Client: The target is the DUF4829 domain-containing protein from Clostridium thailandense: MDSPEIFVDSDYILALKTADKYCCAWLSRAGSIAYDLISDNIKSQYKDKEDFIMQFAGVSNPHHEAFEISGCSCRAKDRITFRVWMYYHYTGEYIPPYKRPDNNTFIELIKIEEETWLVDKVTTKP

The starting minibinder is: MKRRGFKKFSPKEREEYLDIDRILRQLLPAPLSDESIESVKEFLRENYSDEVVKLMFYRFGLIQ

Here is the predicted structure of the unmutated complex.
Amino acid sequence: MDSPEIFVDSDYILALKTADKYCCAWLSRAGSIAYDLISDNIKSQYKDKEDFIMQFAGVSNPHHEAFEISGCSCRAKDRITFRVWMYYHYTGEYIPPYKRPDNNTFIELIKIEEETWLVDKVTTKP
Amino acid sequence: MKRRGFKKFSPKEREEYLDIDRILRQLLPAPLSDESIESVKEFLRENYSDEVVKLMFYRFGLIQ
């Protein structure tokens, strides 16, 4: 749920840049780029880097069309969560051009160093 | 007539232009407090070339 009042500072912008790069990687299925943007917490869920890259790339269906980072849903010390609309469709599926996705994606960033924010959790909620 | 100043941008400055463009397009559709706007401006001045930042302030209505 977006908040109409957000305070934007350097931490917010740096976290947003990481979230944006991650979403761009999702759009192009670029697992190698995404791997450099995820935390050790996420990395530990995979056998190795190649395992992550393969699973992140997945298969060519659904078709990844676009994304929209629509705002901050939660902010705490060293943690910022963005709500993202990820637009995709399966081959043969009709999606009205004005319709938002049925699901929201939430991307939680953590600050690991003064200038470094990484993706720590990605969840999807109807 | 094309913009004569843009041909002076180095490849680095062109990357900065695109980077700033993405940042501002994601932030400015929402209403921001004056404090947040000043924080955004300060972040850009600290992290990007003056010539590119000046252009982007003008382009997005953040003129000094």
């Amino acid at each position: 749920m977006d908040s109409p009042e957000i305070f934007v500072d350097s931490d917010y912008i740096l976290a947003l840049k990481t979230a944006d790069k991650y979403c761009c990687a999702w759009l192009s299925r670029a697992g190698s780029i995404a791997y450099d943007l995820i935390s050790d917490n996420i990395k530990s869920q995979y056998k190795d880097k190649e395992d992550f890259i393969m699973q992140f790339a997945g298969v060519s269906n659904p078709h990844h069309e676009a994304f929209e980072i629509s705002g901050c849903s939660c902010r705490a010390k060293d943690r910022i969560t963005f709500r993202v609309w990820m637009y995709y469709h399966y081959t043969g599926e009709y999606i009205p051009p004005y319709k938002r996705p049925d699901n929201n994606t939430f991307i939680e960033l953590i600050k690991i160093e003064e200038e470094t924010w990484l993706v720590d959790k990605v969840t999807t909620k109807p | 007539m094309k913009r004569r100043g843009f041909k002076k941008f180095s490849p680095k400055e062109r990357e900065e232009y695109l980077d700033i463009d993405r940042i501002l397009r994601q932030l400015l559709p929402a209403p921001l407090s004056d404090e947040s706007i000043e924080s955004v401006k300060e972040f850009l001045r600290e992290n990007y070339s003056d010539e590119v930042v000046k252009l982007m302030f003008y382009r997005f209505g953040l003129i000094q």

Consultant: All structures and outcomes here are computed predictions, not laboratory measurements.

Client: What does I23L do, in the binder's first helix?

Consultant: I23 rests against target I13 and K17. With leucine, the modelled interface improves, so the swap stays. L23 keeps only I13, but binder S33 and S36 gain hydrogen bonds to target E5 and I6. Moving the side chain's branch point may let the binder settle differently.

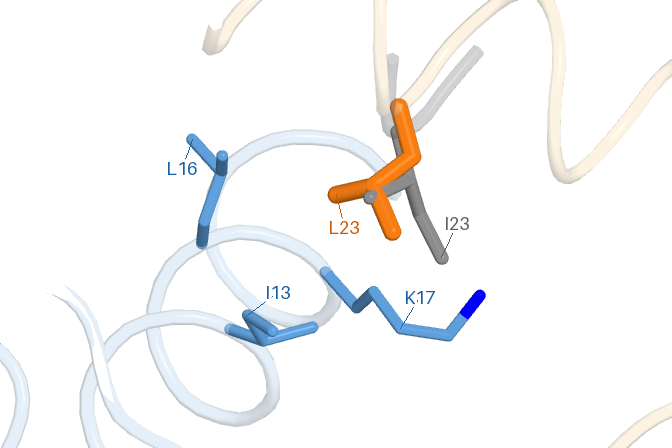
I23L beside target I13, L16 and K17, with the old side chain gray, the new one orange and target residues blue. The close-ups each come from a single predicted structure, whose polar contacts are dashed; only those that persist from model to model count as bonds in the text.

Client: What about D19E, Q26V and E42D?

Consultant: D19 forms a salt bridge with target K17, Q26 hydrogen-bonds to target D20, and E42 has no steady partner. This variant is a better predicted binder and is carried forward. E19 keeps the bridge and adds packing on K17, despite lying near the like-charged D20. V26 meets target L16 and I69, while D42 stays free. Nonpolar contact at 26 plausibly helps, though the swaps share the credit.

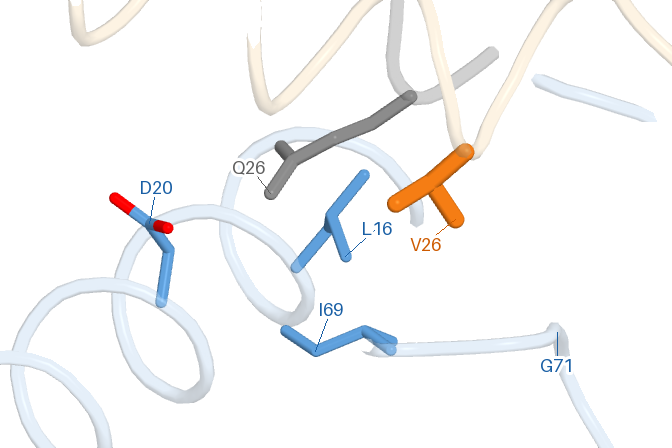
Q26V with target L16, D20, I69 and G71.

Client: And S36E, E46K and I63P?

Consultant: S36, in the second helix, touches target V8 and hydrogen-bonds to its backbone; E46 and I63 make no lasting contact. The combination is predicted to boost binding and becomes the best design so far. E36 packs against target I6 and V8 and bonds to the backbone of F7 and V8. K46 pairs with target E115, and P63 contacts nothing. Both the firmer hold on the loop and the complementary charge could contribute.

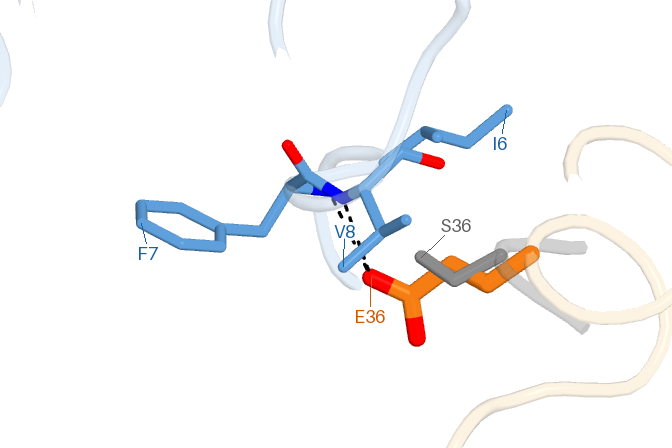
S36E with target I6, F7 and V8.

Client: How do F9L, E15A and E35K fare?

Consultant: Of the three, only E35 touches the target, at I6. Predicted binding is about the same, so they are not kept. None of the new residues has a steady partner, suggesting that the I6 contact matters little.

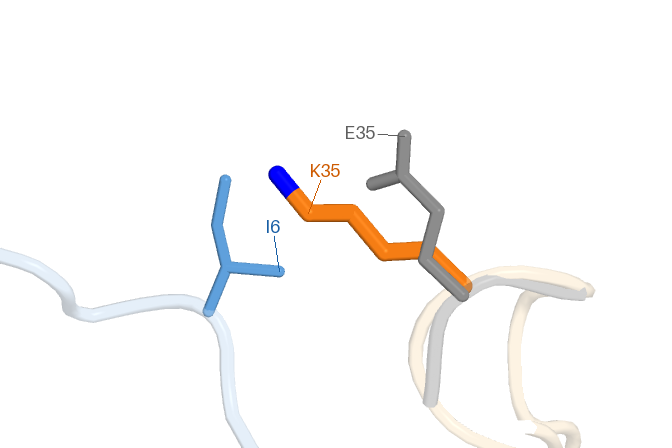
E35K with target I6.

Client: What happens with A30L and N47Y?

Consultant: Loop residue A30 has no stable contact, and N47 only grazes target K17. The pair is computed to be favorable, and both carry forward. L30 brushes target V8, Y12 and G71, while Y47 lies against target L14 and hydrogen-bonds to E115. Tyrosine seems suited here, offering a ring to a nonpolar residue and a hydroxyl to an acid, but its effect is not isolated.

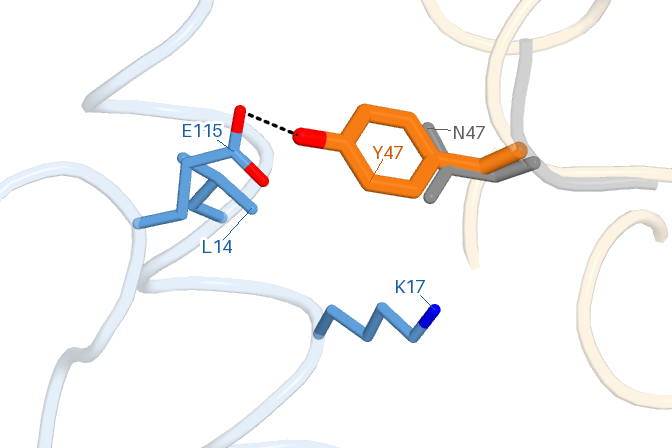
N47Y with target L14, K17 and E115.

Client: Then L30F with Y47L?

Consultant: These replace that light loop contact and the tyrosine's hold on target L14 and E115. The modelled interface deteriorates sharply, and both are dropped. L47 merely skims target K17. F30 reaches target F7, while binder E36 loses its packing on F7 and V8. Either the missing tyrosine or the disturbed loop contacts could be responsible.

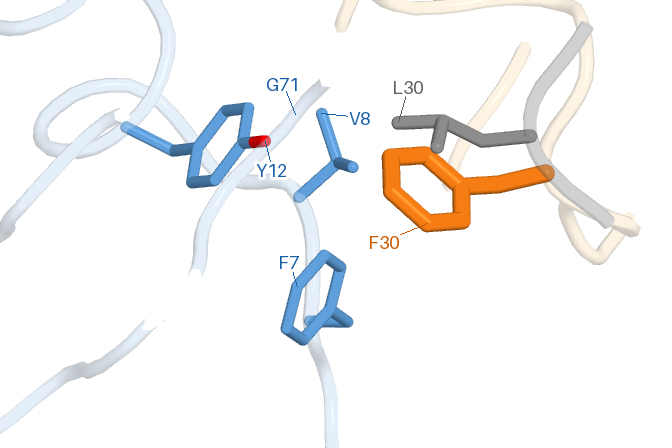
L30F with target F7, V8, Y12 and G71.

Client: What of E19I, L23Y and L27M?

Consultant: E19 pairs with target K17, L23 now touches L16, and L27 sits against Y12, I13 and L16. This variant is far less likely to bind, by the model, and is discarded. It cannot be placed reliably, so its contacts are unknown. Losing the salt bridge or crowding the target helix with tyrosine might explain it.

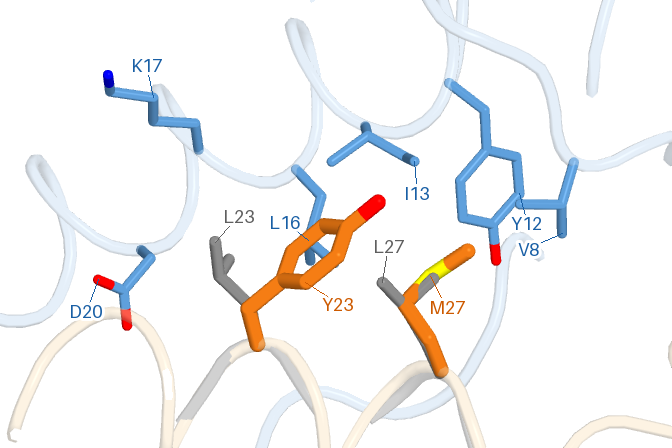
L27M and L23Y overlaid on the earlier design's pose, with target V8, Y12, I13, L16, K17 and D20.

Client: And L23F, F43P and Y47F?

Consultant: L23 contacts target L16, F43 covers I13 and L14, and Y47 engages L14 and E115. The result is a much poorer predicted binder and is set aside. No dependable arrangement emerges. Proline tends to break helices and phenylalanine lacks tyrosine's hydroxyl, but the blame cannot be divided among the swaps.

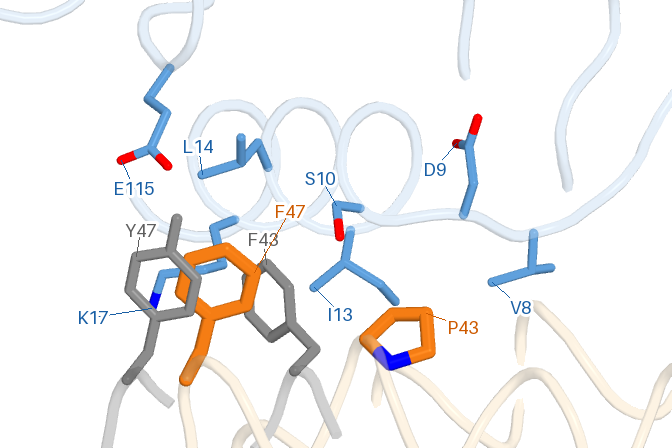
F43P and Y47F with target V8, D9, S10, I13, L14, K17 and E115.

Client: What does S39M do alone?

Consultant: S39 only brushes target V8 and I13. The modelled interface is no better or worse, so serine stays. M39 reaches target D9, but a nonpolar side chain probably gains little against an acid.

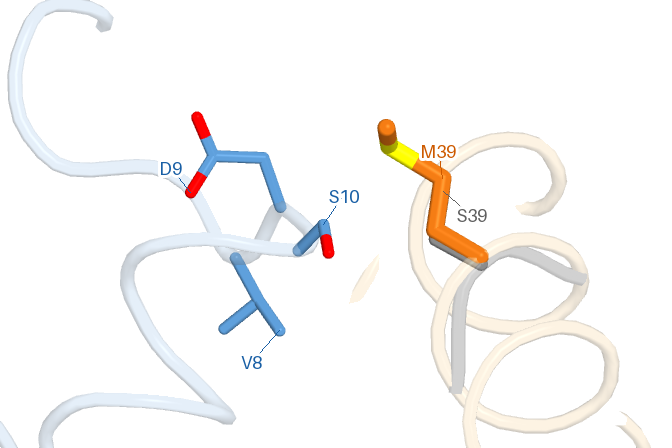
S39M with target V8, D9 and S10.

Client: How about E19Y with L32V?

Consultant: E19 bridges to target K17, and loop residue L32 leans on target V8. The pair is predicted to diminish binding greatly and is rejected. The binder's position becomes uncertain. Tyrosine removes the negative charge, and the shorter valine may fall short of V8; either could matter.

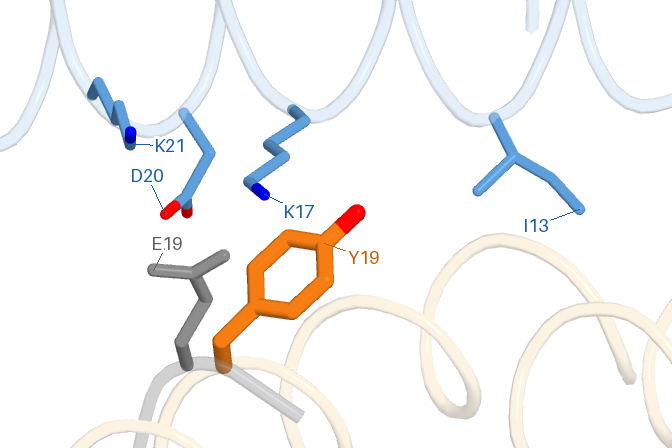
E19Y with target I13, K17, D20 and K21.

Client: And L27V by itself?

Consultant: L27 touches target Y12, I13 and L16. Valine is computed to be roughly neutral and is not adopted. V27 retains only Y12, so the contacts alone do not explain the tolerance.

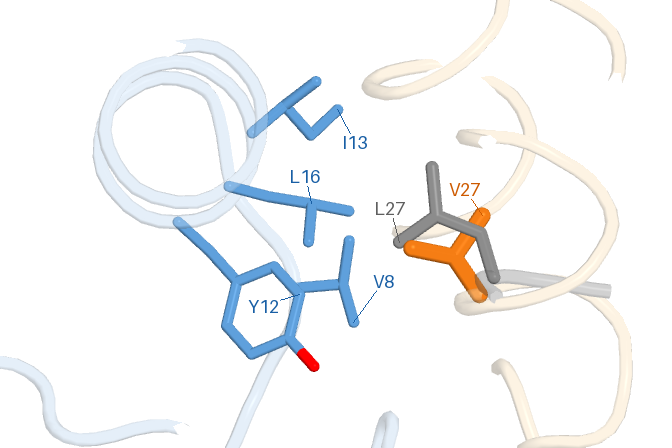
L27V with target V8, Y12, I13 and L16.

Client: What comes of L30Y and E36Q?

Consultant: L30 grazes the target, while E36 packs on target F7 and V8 and bonds to the V8 backbone. This is a poorer predicted binder, so neither stays. Y30 finds target I6, but Q36 only skims the loop, without the hydrogen bond. A carboxylate may accept that bond better than an amide, or the tyrosine may interfere.

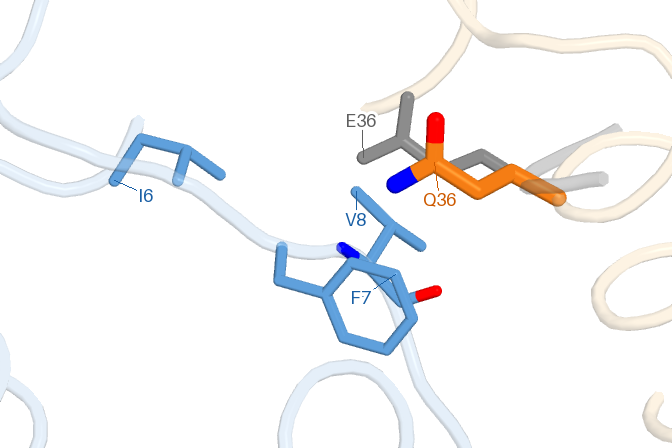
E36Q with target I6, F7 and V8.

Client: What about E35K with Q64N?

Consultant: E35 now rests on target F7; Q64, at the binder's end, has no regular partner. The variant is about equally likely to bind, by the model, and the best design so far stands. Neither replacement holds a contact, again suggesting that position 35 contributes little.

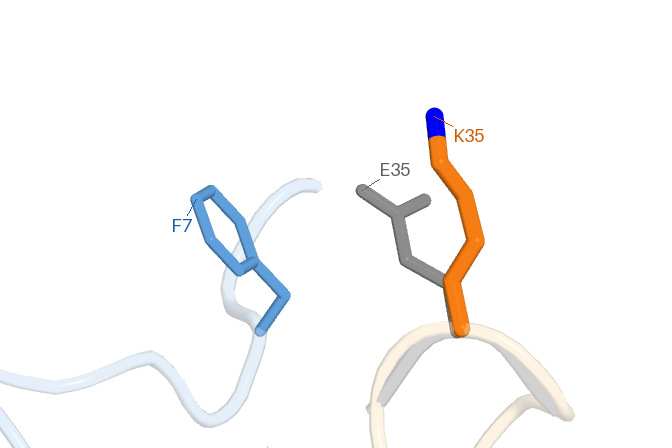
E35K with target F7.

Client: And E36N, S39G and Y48L?

Consultant: E36 grips the target loop, S39 skims target V8 and I13, and Y48 grazes K17. Together the swaps are computed to be strongly unfavorable and are left behind. The model finds no trustworthy placement. Asparagine may be too short for the backbone bond, and glycine may loosen the helix.

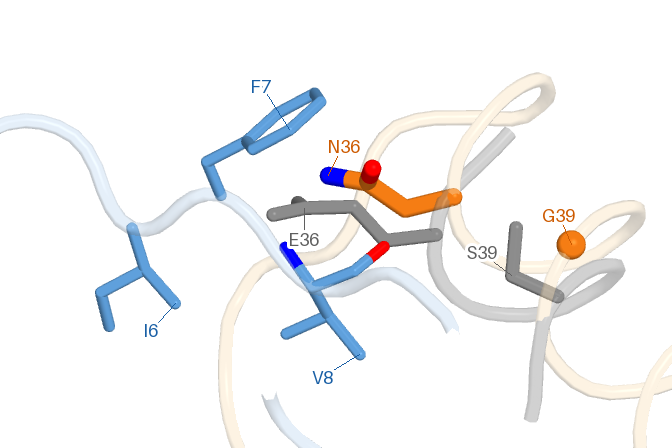
E36N and S39G with target I6, F7 and V8.

Client: What does V26F do?

Consultant: V26 sits against target L16 and I69. Predicted binding is essentially unchanged, so valine remains. F26 keeps both and adds target Y12, S70, G71 and F82. There appears to be room for a ring, but more contact brings no clear computed gain.

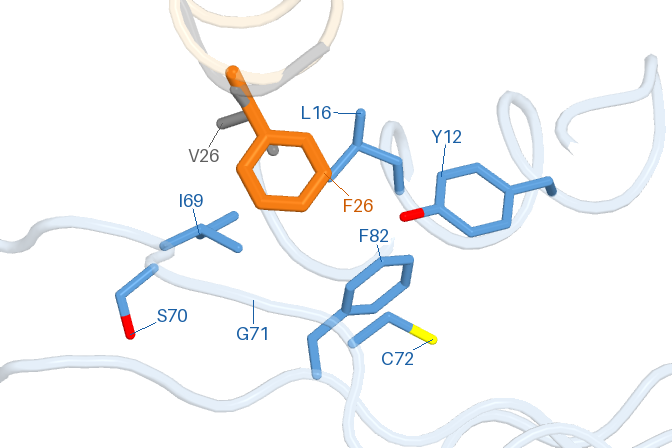
V26F with target Y12, L16, I69, S70, G71, C72 and F82.

Client: How do L30F, P31V and E36L fare?

Consultant: L30 touches the target lightly, P31 has no steady contact, and E36 bonds to the target V8 backbone. The modelled interface deteriorates badly, and none is retained. F30 meets target I6 and V31 meets V8, but binder L32 loses V8 and binder V40 loses I13. L36 hardly reaches the loop, and its side chain cannot hydrogen-bond, which is probably part of the cost.

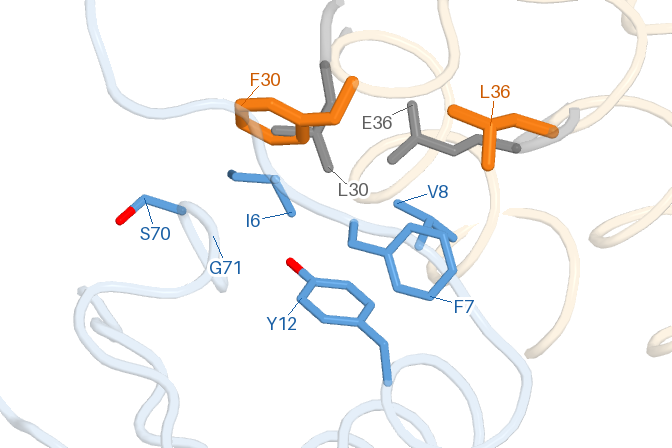
E36L and L30F with target I6, F7, V8, Y12, S70 and G71.

Client: Then L30R, K46Q and Y48F?

Consultant: L30 and Y48 make glancing contacts, and K46 forms a salt bridge with target E115. These swaps are predicted to diminish binding and are not taken up. R30 bonds to the target I6 backbone and F48 packs on K17, but Q46 scarcely reaches E115. The lost charge pair may outweigh those additions.

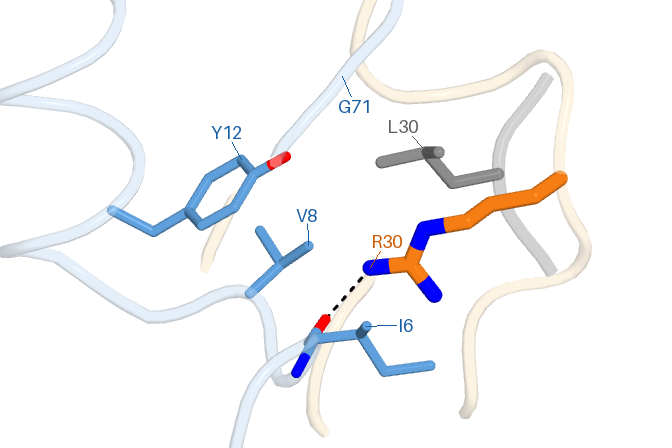
L30R with target I6, V8, Y12 and G71.

Client: And L62I?

Consultant: L62, in the binder's tail, has no steady target contact. The swap is computed to make little difference, so leucine stays. I62 also lies away from the interface, which probably explains the result.

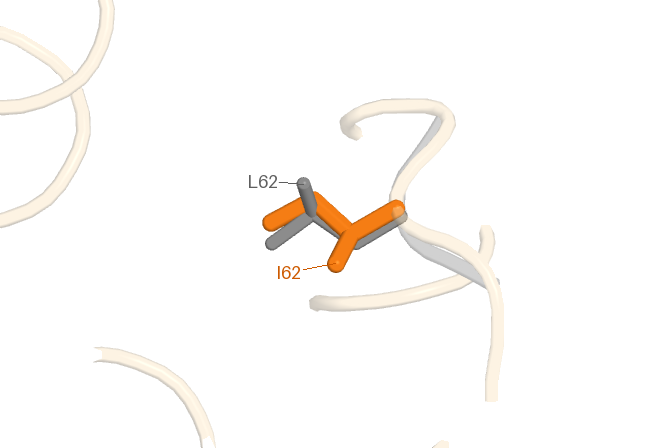
L62I, with no target residue close enough to be drawn.

Client: What about E19S, V26E and P31A?

Consultant: E19 pairs with target K17, V26 packs on L16 and I69, and P31 is free. The variant is much less likely to bind, by the model, and is dropped. S19 loses the bridge and just brushes target D20, while A31 stays free. E26 keeps both neighbors and bonds to the I69 backbone, but placing a charge against nonpolar residues may compound the loss at 19.

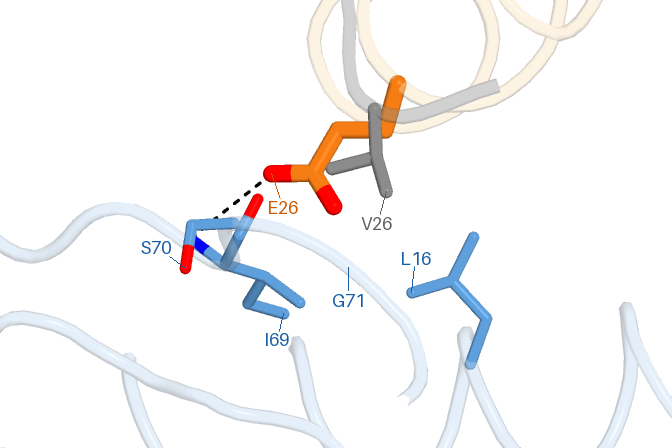
V26E with target L16, I69, S70 and G71.

Client: Which design is best overall?

Consultant: The one carrying D19E, I23L, Q26V, A30L, S36E, E42D, E46K, N47Y and I63P. It is a far better predicted binder than the start, with a confidently modelled interface: MKRRGFKKFSPKEREEYLEIDRLLRVLLPLPLSDEEIESVKDFLRKYYSDEVVKLMFYRFGLPQ

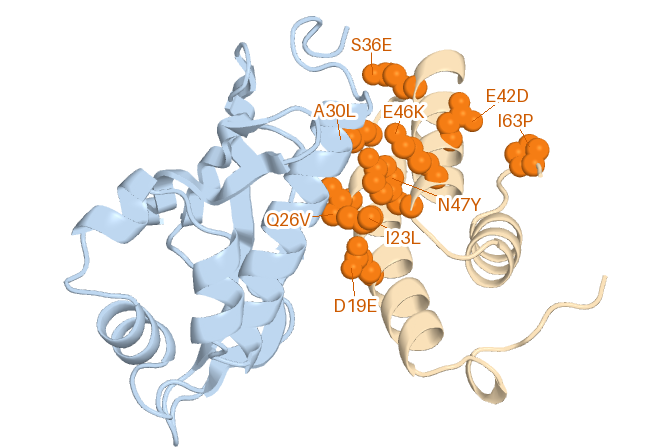
The whole final complex, with the target pale blue, the binder pale orange and side chains differing from the start as orange spheres.

Client: So what does this target want from a binder?

Consultant: The predictions favor nonpolar side chains at binder 23, 26, 27, 40 and 43, covering target Y12, I13, L14, L16 and I69, with some freedom of size at 26 and 27. Around that patch they favor complementary charges: binder E19 for target K17, R22 for D20, and K46 for E115. Binder Y47 serves both target L14 and E115, while binder L32 and E36 hold the target loop at V8, the glutamate through a backbone hydrogen bond.

They disfavor variants that remove the acid at 19, replace E36, K46 or Y47, put aromatic rings at 23 or 30, or introduce proline or glycine into the second helix. Those swaps all come in combinations, so each individual warning is an inference.